How does a binder grip a surface where acidic side chains lie among nonpolar patches and backbone groups? Covering such a site displaces water, and any polar group buried in the process needs a new partner. That is the problem posed by this target, a DUF503 domain-containing protein from Bacillota, where the site spans strands, loops and part of a helix.

Target sequence: MKHRLGLLSLELHFPLAHSLKDKRAIVKSLIAKIRGRFNVSVAEVGHQEVWQRARIVIAVVSGNALEVEKTFAAITNFVESALAEGTILDATEELF

The starting binder is a nanobody: EVQLVESGGGLVQAGGSLRLSCVASGIGANTDVMAWYRQPPGNERDWVATITRYKINYADSVKGRFTVSRDNAKNTLYLQMNSLEPEDTATYYCWDILKDIWGQGTLVTVSS

Computed backbone of the complex, before any changes:
Amino acid sequence: MKHRLGLLSLELHFPLAHSLKDKRAIVKSLIAKIRGRFNVSVAEVGHQEVWQRARIVIAVVSGNALEVEKTFAAITNFVESALAEGTILDATEELF
Amino acid sequence: EVQLVESGGGLVQAGGSLRLSCVASGIGANTDVMAWYRQPPGNERDWVATITRYKINYADSVKGRFTVSRDNAKNTLYLQMNSLEPEDTATYYCWDILKDIWGQGTLVTVSS
Repeated sequence: MKHRLGLLSLELHFPLAHSLKDKRAIVKSLIAKIRGRFNVSVAEVGHQEVWQRARIVIAVVSGNALEVEKTFAAITNFVESALAEGTILDATEELF
Repeated sequence: EVQLVESGGGLVQAGGSLRLSCVASGIGANTDVMAWYRQPPGNERDWVATITRYKINYADSVKGRFTVSRDNAKNTLYLQMNSLEPEDTATYYCWDILKDIWGQGTLVTVSS
């Protein structure tokens, strides 16, 4: 096989979000920053109705699994640095 | 089932210190992804601090005065509270965020 598809799922917490509008602004900004720094597809996929939670999934295609894993580590570190008072609660990776 | 039990609350004078404990027990118990919240009398629960594998975050009102730590061998989460103010009076709760399990709380009263 000449390619690998990777999915990184991030469970996020925003303890200072005071409305659904606040949370959506935080998530929209985070997604834009990820897209601006990494060549990936990203979407919010869970907790859309919850003020302080979000789940995002990031997809990457690469020629090998090690490159996918390095990209996911870089994204995870970037997201934690970008989230001020927010944080990653859990991160899971899948390779296909 | 995981259970959380807070302890260490009590009455303290302004400027004093207290150390709260939160013991996690039961199958699957750990202190990996935890938060402290507090509920002042007659008010809603307020976020105090969060600890994950990645970082420890504090609410602005407690930064520099409160410190979260943990002892993995004892499955225990700690909150060291220094320079206490009357506004810190509340019932303090620990929360296992991923399992959505709360402790029963421990009361802290700070007298002027």

Residues are numbered sequentially along each chain, not by an antibody scheme. All structures and binding outcomes here are computed, not measured. Each variant adds a mutation to the incumbent, the best design so far.

Problem: Binder Thr50, in CDR2, grazes target His13 and Thr87. After Thr50 to Ser, is the binder predicted to bind more or less avidly?

Solution: Less avidly, it seems, and the incumbent stays. The variant cannot be placed reliably on the target. Threonine's methyl group may support the loop, but such faint contacts do not explain the loss.

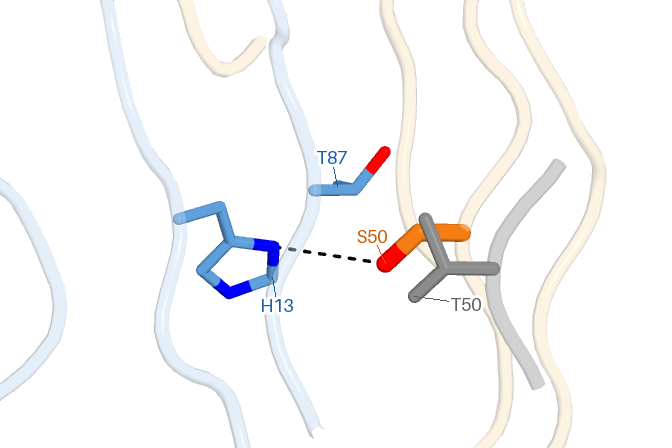
Thr50 to Ser beside target His13 and Thr87, with the old side chain gray, the new one orange and target residues blue. Only one of the repeated predictions is pictured each time, with dashes for its possible hydrogen bonds; the text goes by what most predictions agree on, which may be fewer bonds.

Problem: Binder Lys55, in CDR2, forms a salt bridge with target Glu80, hydrogen-bonds to the backbone of Glu80, Ala84 and Gly86, and rests against Thr87. Is it correct that the Lys55 to Asn variant outperforms the incumbent in predicted binding?

Solution: No, it is predicted to underperform and is dropped. Its position on the target is uncertain. Short, neutral asparagine probably cannot replace an ammonium group that reaches both an acid and backbone oxygens.

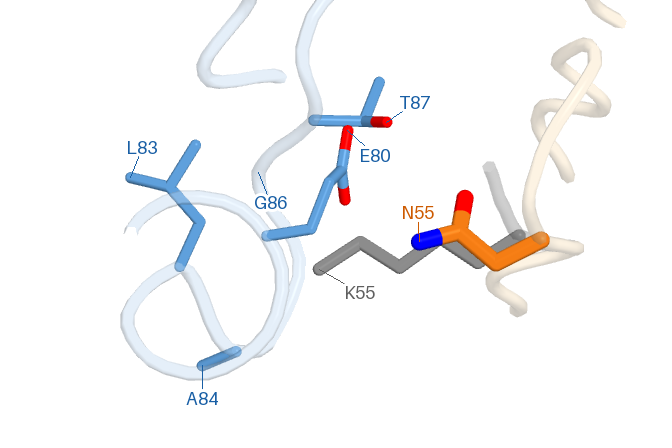
Lys55 to Asn, laid onto the earlier pose, near target Glu80, Ala84 and Gly86.

Problem: Binder Asn57, in CDR2, hydrogen-bonds to the backbone of target Ala84, Glu85 and Gly86. Does Asn57 to Met weaken predicted binding?

Solution: No, it greatly strengthens predicted binding, and this variant becomes the incumbent. Methionine gives up those bonds and lies against target Pro15, Gly86 and Thr87. Binder Asp60 also no longer sits near the like-charged target Glu85, while binder Trp47 loses touch with Glu85 and Lys55 with Ala84. Nonpolar contact probably pays better here than hydrogen bonds that water can supply.

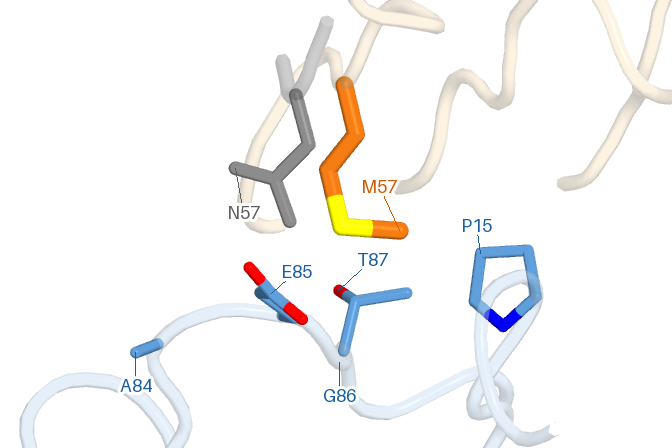
Asn57 to Met among target Pro15, Glu85, Gly86 and Thr87.

Problem: Binder Thr52, in CDR2, sits against target Thr87 and hydrogen-bonds to it. Is the Thr52 to Phe variant predicted to bind better, worse or the same?

Solution: Far worse, by prediction, so threonine stays. No dependable binding arrangement emerges. Phenylalanine has no hydroxyl to offer, and its ring probably crowds the target's strand.

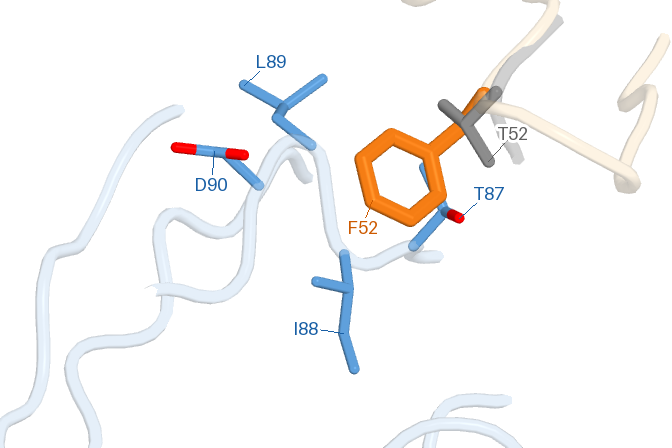
Thr52 to Phe, laid onto the earlier pose, beside target Thr87 to Asp90.

Problem: Binder Leu98, in CDR3, touches target Leu89 and Asp90. Is the Leu98 to Phe variant expected to hold on more tightly?

Solution: Seemingly not; its predicted grip loosens greatly, and it is set aside. Phenylalanine keeps both neighbours and reaches target Glu11, while binder Thr50 settles against target His13. These contacts do not explain the loss, though a rigid ring may fit less comfortably than leucine.

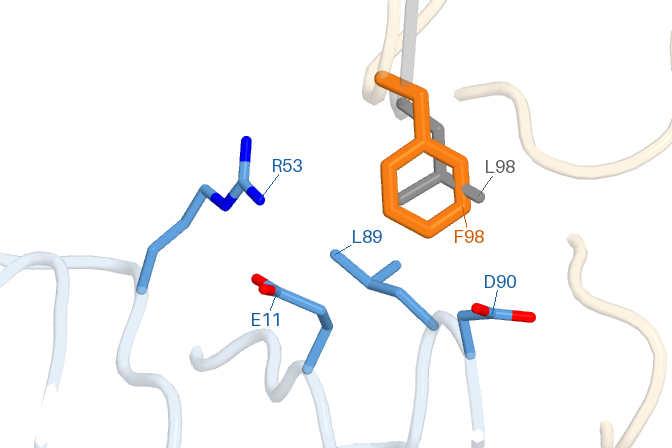
Leu98 to Phe near target Glu11, Leu89 and Asp90.

Problem: Binder Val33, in CDR1, rests on target Leu89. After Val33 to Ser, is binding predicted to be more or less avid?

Solution: More avid, it seems, making this the new incumbent. Serine still touches Leu89 and now hydrogen-bonds to its backbone, and binder Met57 gains contact with target Glu85. A small hydroxyl-bearing residue probably satisfies a backbone group that valine cannot.

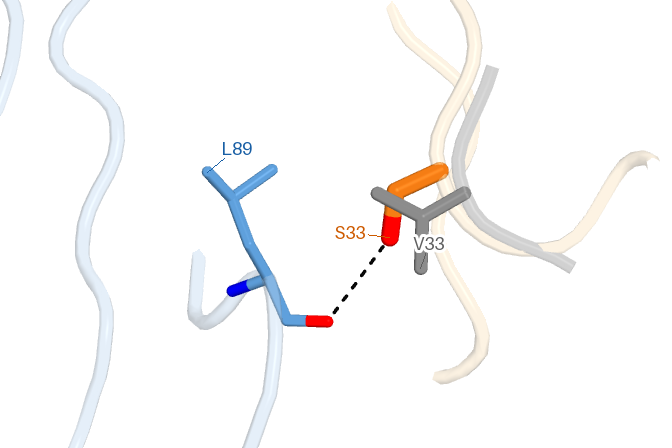
Val33 to Ser beside target Leu89.

Problem: Binder Tyr54, in CDR2, lies across target Thr76 and Glu80 on the helix and Ile88 on the strand. Is it correct that the Tyr54 to Met variant beats the incumbent in predicted binding?

Solution: Incorrect; it is predicted to fall short, so tyrosine stays. Methionine touches the same residues, but binder Arg53 loses its salt bridge to target Asp90, and Met57 leaves Glu85. A flexible chain probably fills this space less firmly than a broad ring.

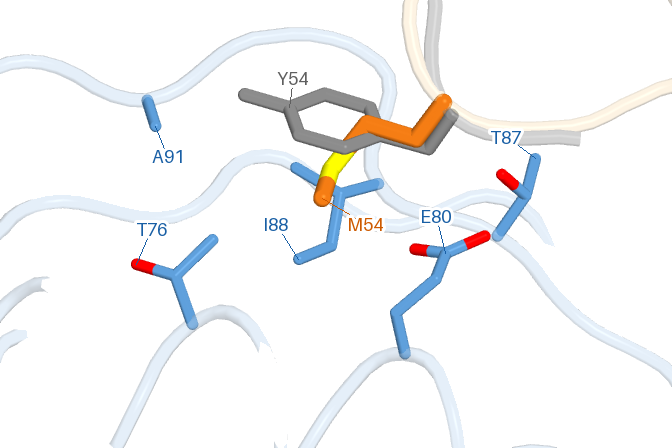
Tyr54 to Met near target Thr76, Glu80 and Ile88.

Problem: With binder Tyr54 spanning target Thr76, Glu80 and Ile88, does Tyr54 to Ile weaken predicted binding?

Solution: Yes, predicted binding falls sharply, and the incumbent stands. Isoleucine reaches only Glu80. Binder Thr52 loses its hydrogen bond to target Thr87, and binder Lys55 its bond to the Glu80 backbone. The short, branched side chain seems unable to span helix and strand, unsettling its neighbours.

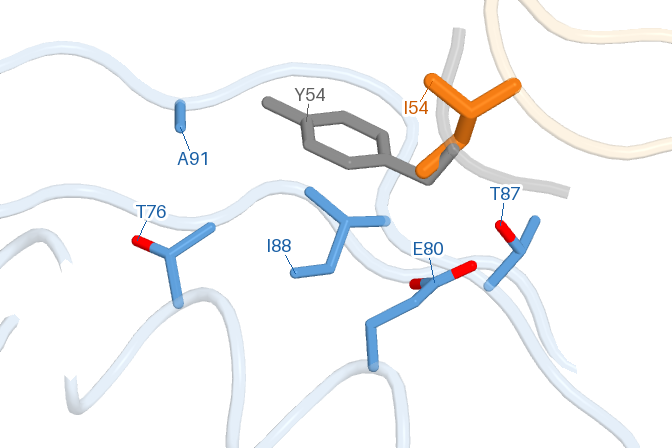
Tyr54 to Ile near target Thr76, Glu80 and Ile88.

Problem: In the incumbent, binder Leu98 touches target Glu11 as well as Leu89 and Asp90. Is the Leu98 to Glu variant predicted to bind better, worse or the same?

Solution: Worse, as modelled, and it is not kept. Glutamate still meets Leu89 but brings a negative charge close to Asp90. Repulsion and reduced nonpolar contact are the likely costs.

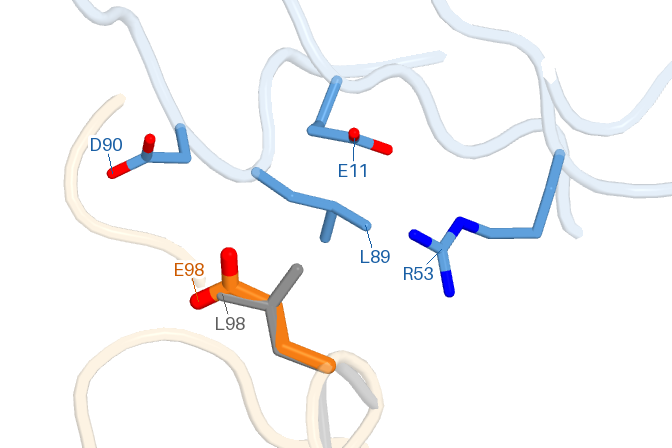
Leu98 to Glu near target Glu11, Leu89 and Asp90.

Problem: Binder Leu98 lies against target Leu89 and the acids Glu11 and Asp90. Is the Leu98 to Arg variant expected to hold on more tightly?

Solution: Seemingly not; its predicted grip loosens, so leucine remains. Arginine touches Leu89 and forms a salt bridge with Asp90, but binder Arg53 loses its own bridge to that acid. The ion pair seems merely to change hands, at the price of leucine's nonpolar fit.

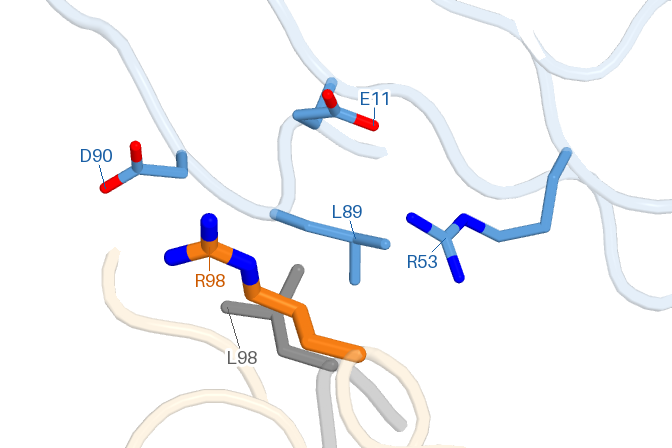
Leu98 to Arg near target Glu11, Leu89 and Asp90.

Problem: The ring of binder Tyr54 covers target Thr76, Glu80 and Ile88. After Tyr54 to Glu, is binding predicted to be more or less avid?

Solution: Much less avid, it seems, and the variant is dropped. Glutamate only brushes Glu80. It probably leaves the patch uncovered, and its charge is ill suited to an acidic neighbour.

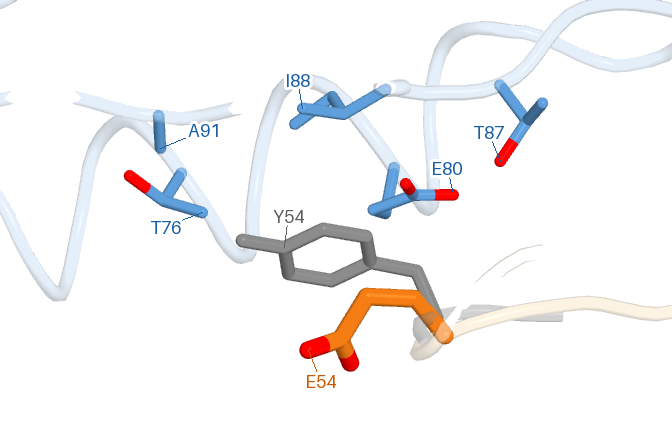
Tyr54 to Glu near target Thr76, Glu80 and Ile88.

Problem: Binder Ser33 touches target Leu89 and hydrogen-bonds to its backbone. Is it correct that the Ser33 to Trp variant outperforms the incumbent in predicted binding?

Solution: No, it is predicted to do far worse, so serine stays. Where the variant sits is unclear. A spot that accepts valine and prefers serine probably has no room for an indole ring.

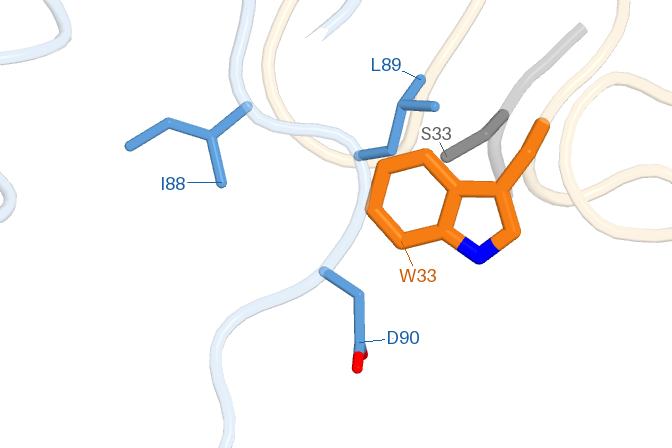
Ser33 to Trp beside target Ile88, Leu89 and Asp90.

Problem: Binder Trp95, in CDR3, makes only glancing contact with target His13. Does Trp95 to Ser weaken predicted binding?

Solution: No, predicted binding strengthens, and this variant becomes the incumbent. Serine has no lasting contact with the target, so direct contacts do not explain the gain. Removing the bulky ring may let CDR3 settle more favorably.

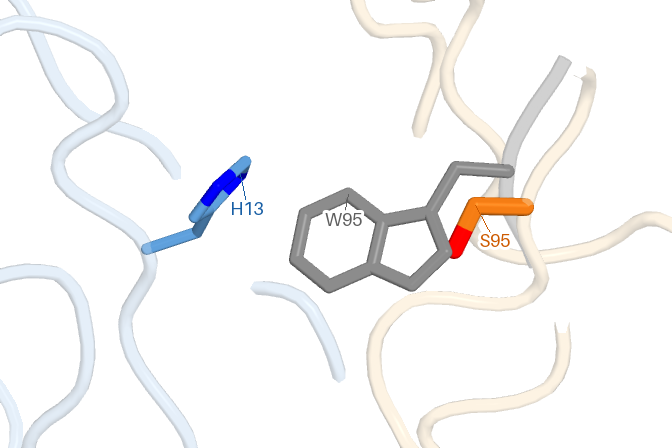
Trp95 to Ser near target His13.

Problem: Binder Lys55 now hydrogen-bonds to the backbone of target Glu80, Leu83 and Gly86, pairs with the Glu80 charge and touches Thr87. Is the Lys55 to Thr variant predicted to bind better, worse or the same?

Solution: Much worse, the prediction says, and lysine stays. Threonine retains only the Thr87 contact. It lacks the charge for the salt bridge and is probably too short to reach the backbone oxygens.

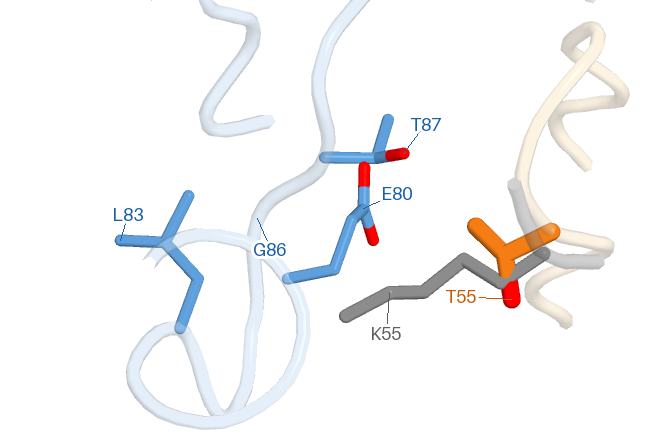
Lys55 to Thr among target Glu80, Leu83, Gly86 and Thr87.

Problem: Binder Lys55 engages target Glu80, Leu83, Gly86 and Thr87. Is the Lys55 to Gln variant expected to hold on more tightly?

Solution: Seemingly not; its predicted grip loosens, and the incumbent stands. Glutamine keeps the Gly86 backbone bond and the Thr87 contact but loses Glu80 and Leu83. Together with asparagine and threonine, this suggests that the site wants both reach and positive charge.

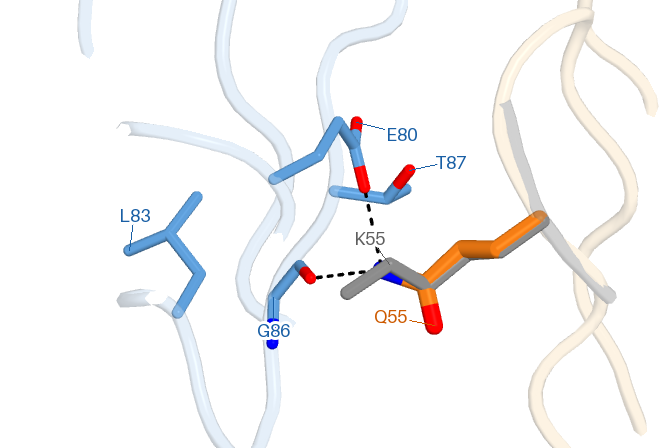
Lys55 to Gln among target Glu80, Leu83, Gly86 and Thr87.

Problem: In the incumbent carrying Ser95, binder Leu98 still touches target Glu11, Leu89 and Asp90. After Leu98 to Glu in this setting, is binding predicted to be more or less avid?

Solution: Less avid, it seems, so leucine is kept. Glutamate again sits near Asp90, this time without even the Leu89 contact. The charge mismatch apparently persists despite the change nearby.

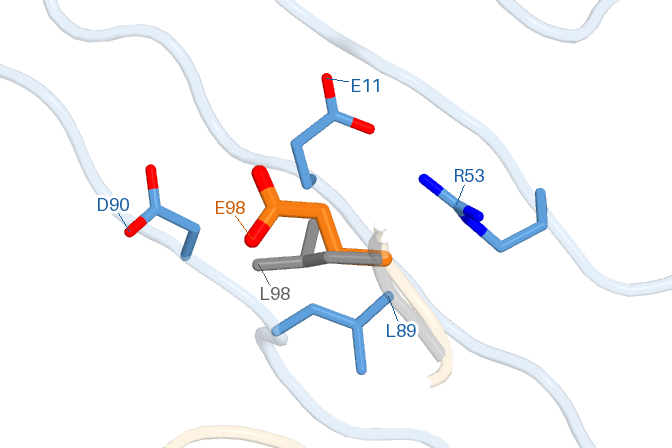
Leu98 to Glu in the Ser95 design, near target Glu11, Leu89 and Asp90.

The best design overall carries Val33 to Ser, Asn57 to Met and Trp95 to Ser. It is predicted to bind far better than the start, with a confidently modelled interface.

Its sequence is: EVQLVESGGGLVQAGGSLRLSCVASGIGANTDSMAWYRQPPGNERDWVATITRYKIMYADSVKGRFTVSRDNAKNTLYLQMNSLEPEDTATYYCSDILKDIWGQGTLVTVSS

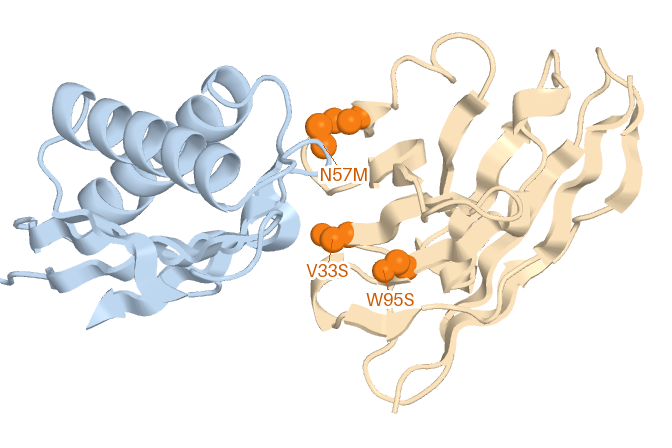
The whole final complex, with the target pale blue, the binder pale orange and the mutated side chains as orange spheres.

What, then, does this target want? The predictions favor a binder that follows the strand from target Thr87 to Asp90 closely, with small hydroxyl-bearing residues: binder Ser33 at the Leu89 backbone and Thr52 at Thr87. Beside them, they favor a broad ring at binder position 54, spanning helix and strand, and a long, positive lysine at 55, serving target Glu80 and the neighbouring backbone.

Nonpolar contact completes the modelled interface. Binder Met57 and Trp47 meet target Pro15, while binder Ile97 and Leu98 cover target Leu89, with the Ile97 backbone also bonding to the target's Arg53. Threonine at binder position 50 and serine at 95 are favored for less evident reasons.

The predictions argue against large rings at binder positions 33, 52 and 98, shorter neutral residues at 55, acids facing target Glu80 or Asp90, and trading Leu98 for a salt bridge that only displaces another.